Client: The target is an HPt domain-containing protein from Desulfovibrionaceae, or possibly one domain of it: MLRDISRRYFADEFELNEPDVEELIQEALTTLAKGIEKLEQCFDQGHEAAELKEIAHALKGNLLNMGLPDQAQKALDVEDELEQDRELARSHFLALKRELENF

The starting minibinder is: SREEIERVLHRVLMILVSNDPRLRELYEEFLREQSGSGGSPEELAAKFLEKVAKNEDFPFVRALYKMVKRQ

This is the structural model for those sequences.
Amino acid sequence: MLRDISRRYFADEFELNEPDVEELIQEALTTLAKGIEKLEQCFDQGHEAAELKEIAHALKGNLLNMGLPDQAQKALDVEDELEQDRELARSHFLALKRELENF
Amino acid sequence: SREEIERVLHRVLMILVSNDPRLRELYEEFLREQSGSGGSPEELAAKFLEKVAKNEDFPFVRALYKMVKRQ
């Protein structure tokens, strides 16, 4: 489960005790949720690729900080696709969003 | 101890800047500003993270800094 992966990462890499790990998980989830909502809104509103790429790039960084490199790679894929195939990028973003909902 | 906390903060900082180019740029700018001041990498990392913890643009870093400091 993604939550267990992230929990272990925080404990191991940041040397945090269990209550602090749980608190950091909640902070990370709040930040991630805001970024996901922002990207979805910007897709829906037809914002320019450059703005979408910035948000996707921030999501990648957030996911790396959570110890989720596979999901971070998917955010990078979205970022790379935005100039070439916006509909494919949106489809991959929505798939990533669904995967993160299972956190 | 202070030295242990500073070592952990330095490790944490290296992870964070590897993941976030915006934070990396701020850290490099901070190091240029500290040029000639001395201080170990651990001391400089702690100073930088304390500064960033006051910045509302980095709430994850702020939370993490506080957690490490209270160890």

Consultant: Every structure and binding effect discussed here is a computed prediction, and none has been measured.

Client: What happens with P59K, F60W and L64Y together, in the binder's fourth helix?

Consultant: This mutant is predicted to be strongly deleterious. In the starting design, our template, F60 nestles against target F10, L24, A28 and N65, binder L64 lies against target F14, L16 and L24, and P59 only grazes target E27 and T31. The mutant has no reliable modelled placement. Larger rings may crowd this mostly nonpolar patch, but no single replacement can be blamed.

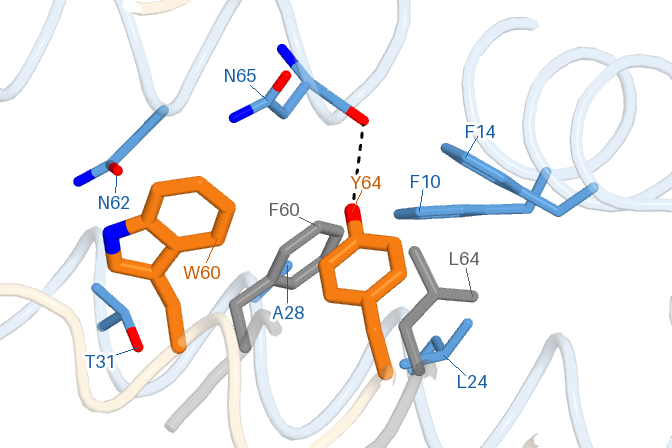
F60W and L64Y near target F10, F14, L24, A28 and N65, with old side chains gray, new ones orange and target residues blue. Here and below, any dashes link polar atoms that lie close in one sampled model; a bond that most other predictions lack is treated as absent in the text.

Client: And F60M alone?

Consultant: The prediction is strongly deleterious. Methionine reaches the same target residues, F10, L24, A28 and N65, so the contacts do not explain the loss. A slender, flexible chain may fill the space less snugly than a ring.

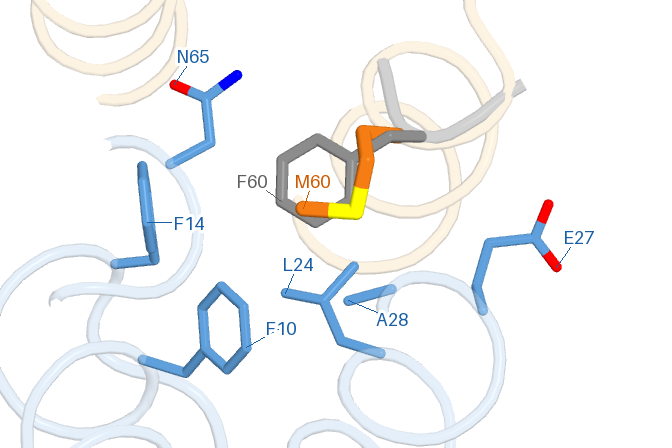
F60M among target F10, F14, L24, E27, A28 and N65.

Client: What about K69V, further along that helix?

Consultant: It is predicted to be neutral. Neither lysine nor valine has a lasting contact with the target. Binder Q71 loses its hydrogen bond to target D20 at no evident cost, which suggests that bond matters little. The template is unchanged.

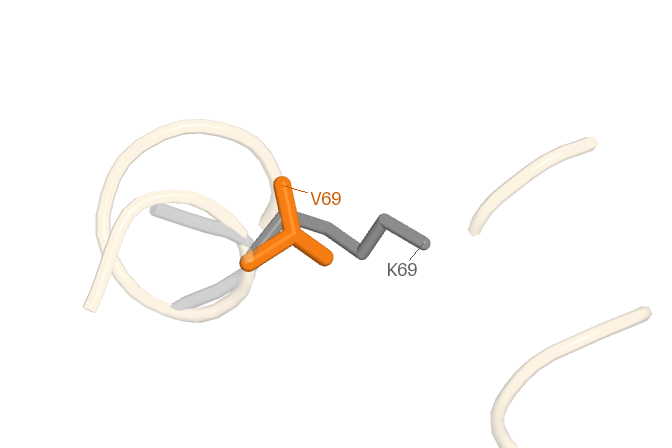
K69V, with no target residue close enough to draw.

Client: How do V8L, P59R and F60Q fare together?

Consultant: They are predicted to be severely deleterious. V8, in the first helix, only skims target F14 and E15, and P59 is similarly peripheral, whereas F60 is well embedded. The mutant cannot be placed with confidence. A polar amide in place of the ring is a plausible cause, though this combination does not isolate it.

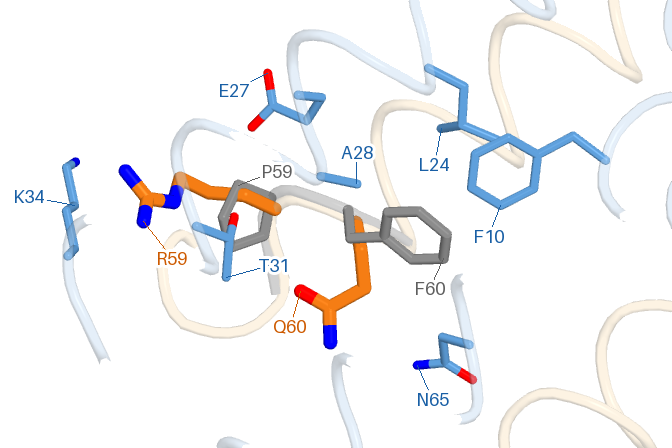
F60Q and P59R laid onto the template's pose, near target F10, L24, E27, A28, T31, K34 and N65.

Client: What does E33T do in the second helix?

Consultant: The predicted effect is neutral. This position makes no sustained target contact before or after, so its charge seems unimportant to the interface.

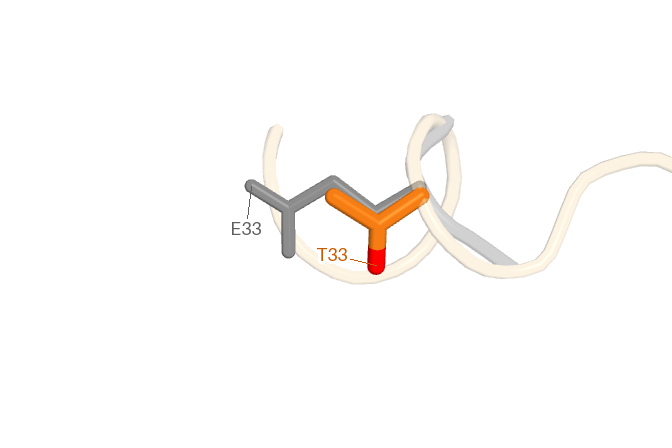
E33T, with no target residue in drawing range.

Client: And G38D, in a binder loop?

Consultant: That replacement is predicted to be neutral too. Both glycine and aspartate stay clear of the target, and the template stands.

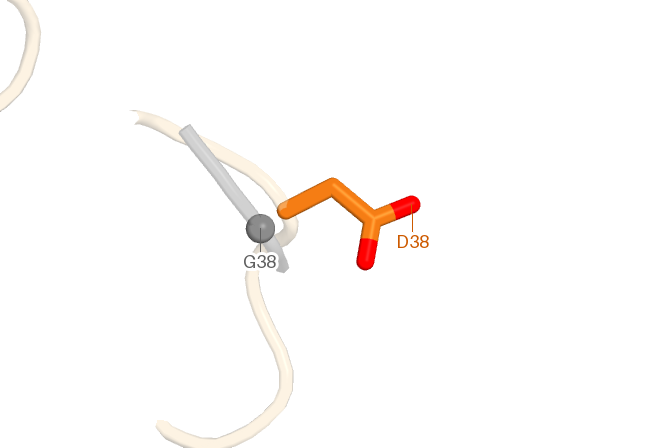
G38D, with no target residue near enough to show.

Client: What about F60Q by itself?

Consultant: On its own it is predicted to be strongly deleterious. Again no dependable arrangement emerges, so this replacement is enough to unsettle the modelled complex. Glutamine is probably too polar for the surface around target F10, L24 and A28.

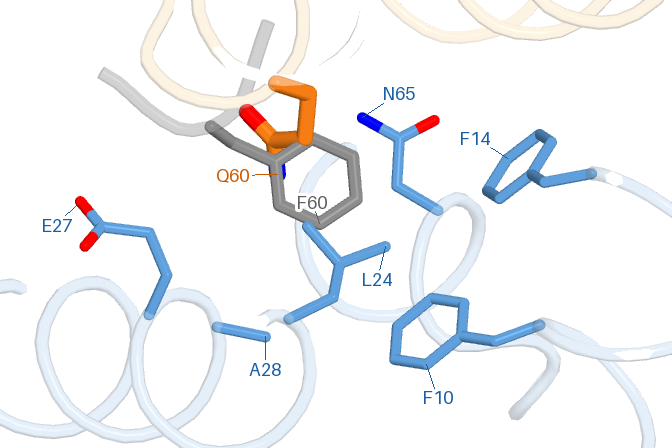
F60Q laid onto the template's pose, beside target F10, F14, L24, E27, A28 and N65.

Client: And F60Y?

Consultant: Tyrosine is also predicted to be highly deleterious. It touches and hydrogen-bonds to target N65, and binder N19 gains a hydrogen bond to target Y9, but the packing against target F10, L24 and A28 disappears. The added hydroxyl seems to draw the ring out of its nonpolar seat, a loss the new bonds do not repay.

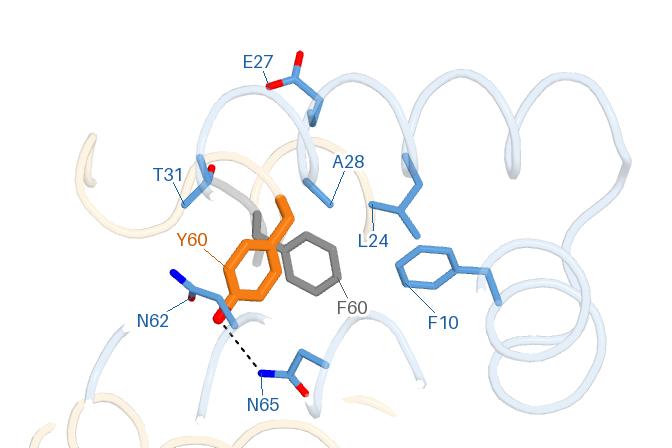
F60Y with target F10, L24, E27, A28, T31, N62 and N65.

Client: What comes of P21D and R24A in the second helix, with M67I in the fourth?

Consultant: This mutant is predicted to be beneficial. P21 only brushes target H57, while aspartate hydrogen-bonds to it, a natural pairing of carboxylate and imidazole. Binder position 24 has no persistent target contact either way. I67 keeps methionine's contacts with target D20, E23 and L24 but drops target L16. The new bond may help, though the credit cannot be divided. All three replacements enter the template.

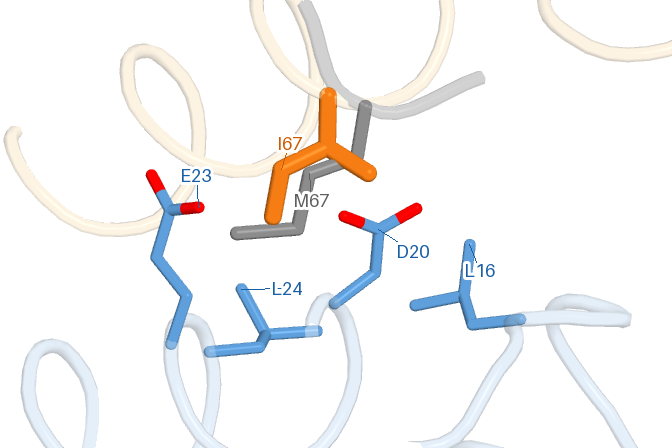
M67I beside target L16, D20, E23 and L24.

Client: What about N19M, in the first helix?

Consultant: It is predicted to be strongly deleterious. N19 rests on target L64 and hydrogen-bonds to target N65. Methionine keeps only the contact with target L64, and the bond from binder D21 to target H57 goes as well. The site appears to need an amide to partner target N65.

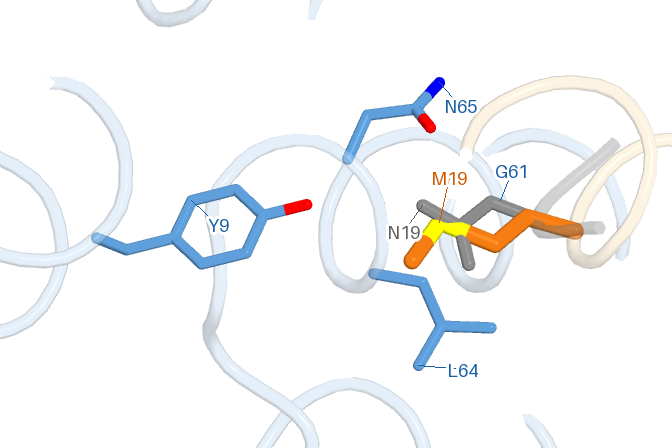
N19M near target Y9, G61, L64 and N65.

Client: How do R11E, I15M and D21A do together?

Consultant: A large deleterious effect is predicted. In this template, R11 in the first helix forms a salt bridge with target E15; glutamate loses contact and could be repelled. Nearby I15 leans on target E13 and F14, but methionine keeps only F14. A21 cannot hydrogen-bond and hardly reaches target H57. Any of these losses could contribute.

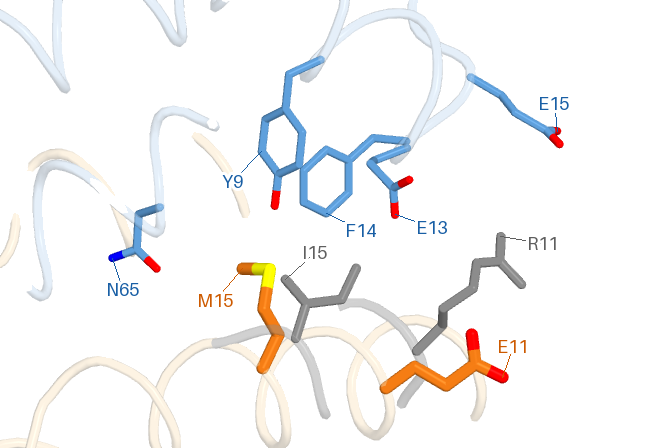
I15M and R11E near target Y9, E13, F14, E15 and N65.

Client: And R11K, D21S and F60L?

Consultant: Together they are predicted to be neutral. Lysine preserves the salt bridge to target E15, and serine the hydrogen bond to target H57. Leucine still meets target F10, A28 and N65, though not L24. Binder L16, N19 and D20 also gain contacts with target N65, Y9 and G61, respectively, which may compensate. Branched, nonpolar leucine thus seems tolerable at position 60, at least in this company. These replacements are not carried forward.

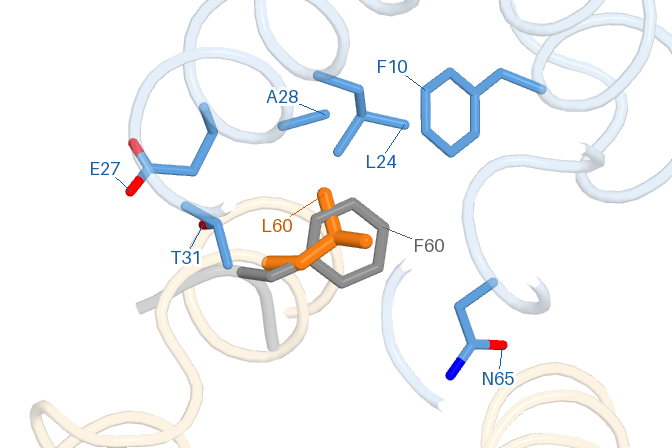
F60L among target F10, L24, E27, A28, T31 and N65.

Client: What does N19V do?

Consultant: Valine is predicted to be severely deleterious. It touches target L64 and N65 but cannot hydrogen-bond through its side chain. Both nonpolar replacements here, long and short, forfeit the bond to target N65, which strengthens the inference that it matters.

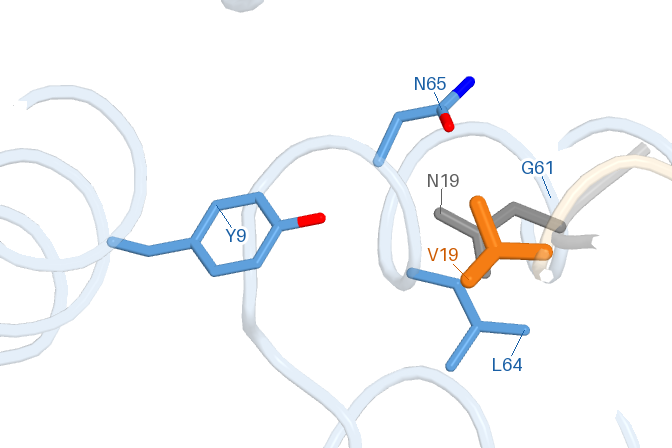
N19V near target Y9, G61, L64 and N65.

Client: What about A63R, in the fourth helix?

Consultant: This replacement is predicted to be beneficial. Alanine touches only target E27. Arginine lies along target E23, L24 and E27 and forms salt bridges with both glutamates. Its long stem and positive tip seem well matched to a leucine flanked by acids, and since it is the only change, the gain is its own. A63R joins the template.

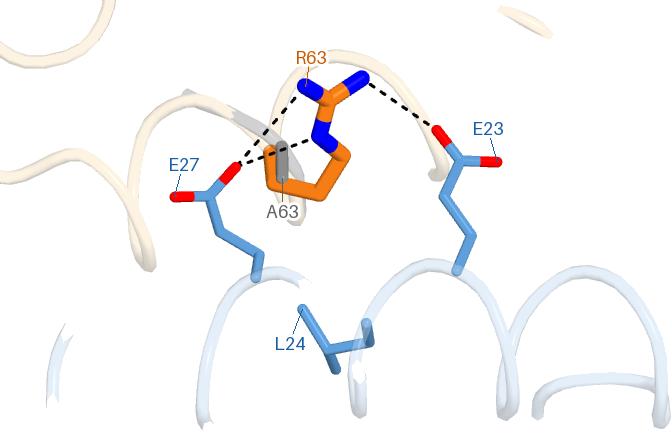
A63R beside target E23, L24 and E27.

Client: How does the binder fare with L16I, D21G and L64I?

Consultant: The combination is predicted to be deleterious. Binder L16, in the first helix, lightly touches target F14 and N65, and isoleucine grazes only N65. Binder I64 still sits against target F14 and L24, as leucine does. Glycine gives up the hydrogen bond to target H57, the clearest loss, although its share is uncertain.

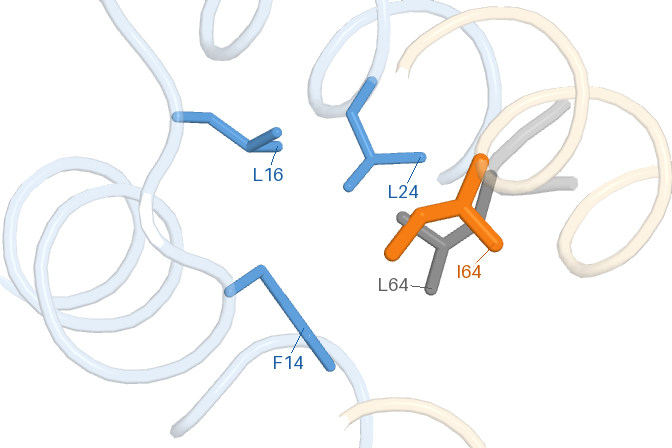
Binder L64I next to target F14, L16 and L24.

Client: And L16F in the binder?

Consultant: The predicted effect is strongly deleterious. Phenylalanine presses on target N65 where leucine only brushes it, and the light touch on target F14 is gone. The contacts offer no clear explanation, though a bulky ring might disturb the area where binder N19 and F60 meet target N65.

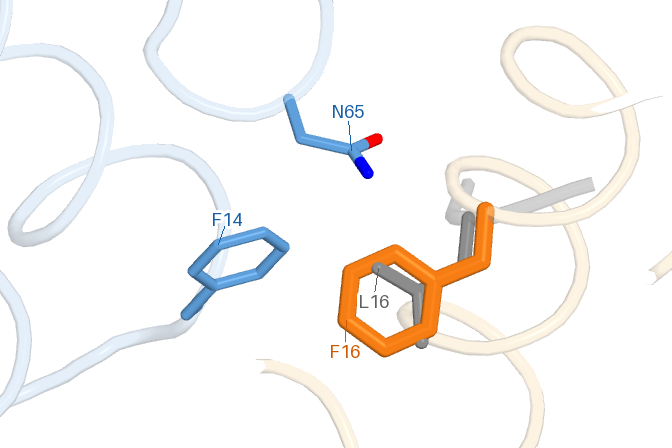
Binder L16F near target F14 and N65.

Client: What about R11Q, L64G and R70K in the binder?

Consultant: This mutant is predicted to be highly deleterious. In the current template, R11 hydrogen-bonds to the backbone of target E13, binder L64 covers target F14 and L24, and R70, in the fourth helix, forms salt bridges with target D20 and E23. No trustworthy placement is found for the mutant. Glycine removes a nonpolar side chain and can weaken a helix, so it is a likely suspect, but the lost charge at position 11 and the shorter reach at 70 could also count.

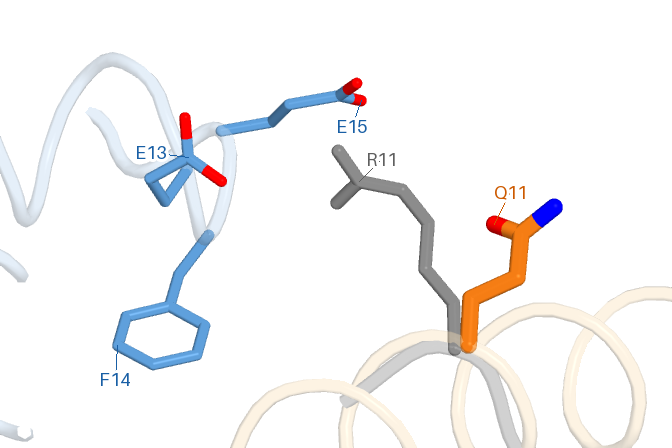
R11Q laid onto the template's pose, near target E13, F14 and E15.

Client: Which design comes out best overall?

Consultant: The template carrying P21D, R24A, A63R and M67I is predicted to bind better than the start, and its interface is modelled with confidence: SREEIERVLHRVLMILVSNDDRLAELYEEFLREQSGSGGSPEELAAKFLEKVAKNEDFPFVRRLYKIVKRQ

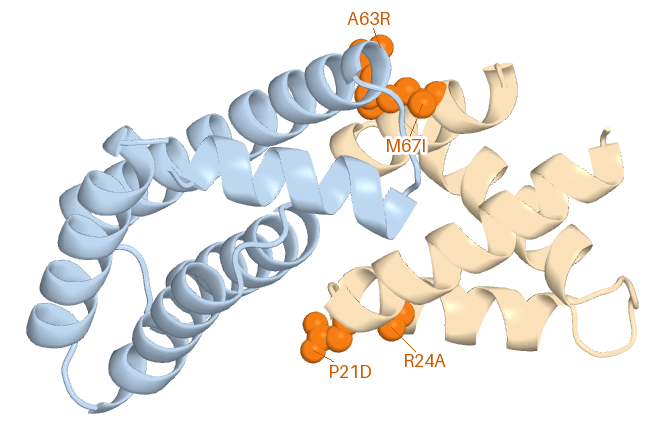
The final complex, with the target pale blue, the binder pale orange and side chains that differ from the start as orange spheres.

Client: What does this target want from a binder?

Consultant: The predictions favor a nonpolar center with well-matched polar partners around it. Binder F60 sits against target F10, L24 and A28, with leucine tolerated in one combination. Binder V12, I15 and L64 cover target F14, while binder L64 and I67 cover target L24.

Around that center, they favor asparagine at binder position 19 for target N65, and a hydrogen-bonding side chain, aspartate or perhaps serine, at 21 for target H57. Positive side chains suit the acidic rim: R63 for target E23 and E27, R70 for target D20 and E23, and arginine or perhaps lysine at 11 near target E13 and E15.

They disfavor methionine, glutamine or tyrosine at binder position 60, nonpolar replacements at 19 and phenylalanine at 16. Larger rings at 60 and 64, glycine at 21 or 64 and an acid at 11 also look risky, though they appear only in combinations. The replacements at 33, 38 and 69, which have no steady hold on the target, make little predicted difference.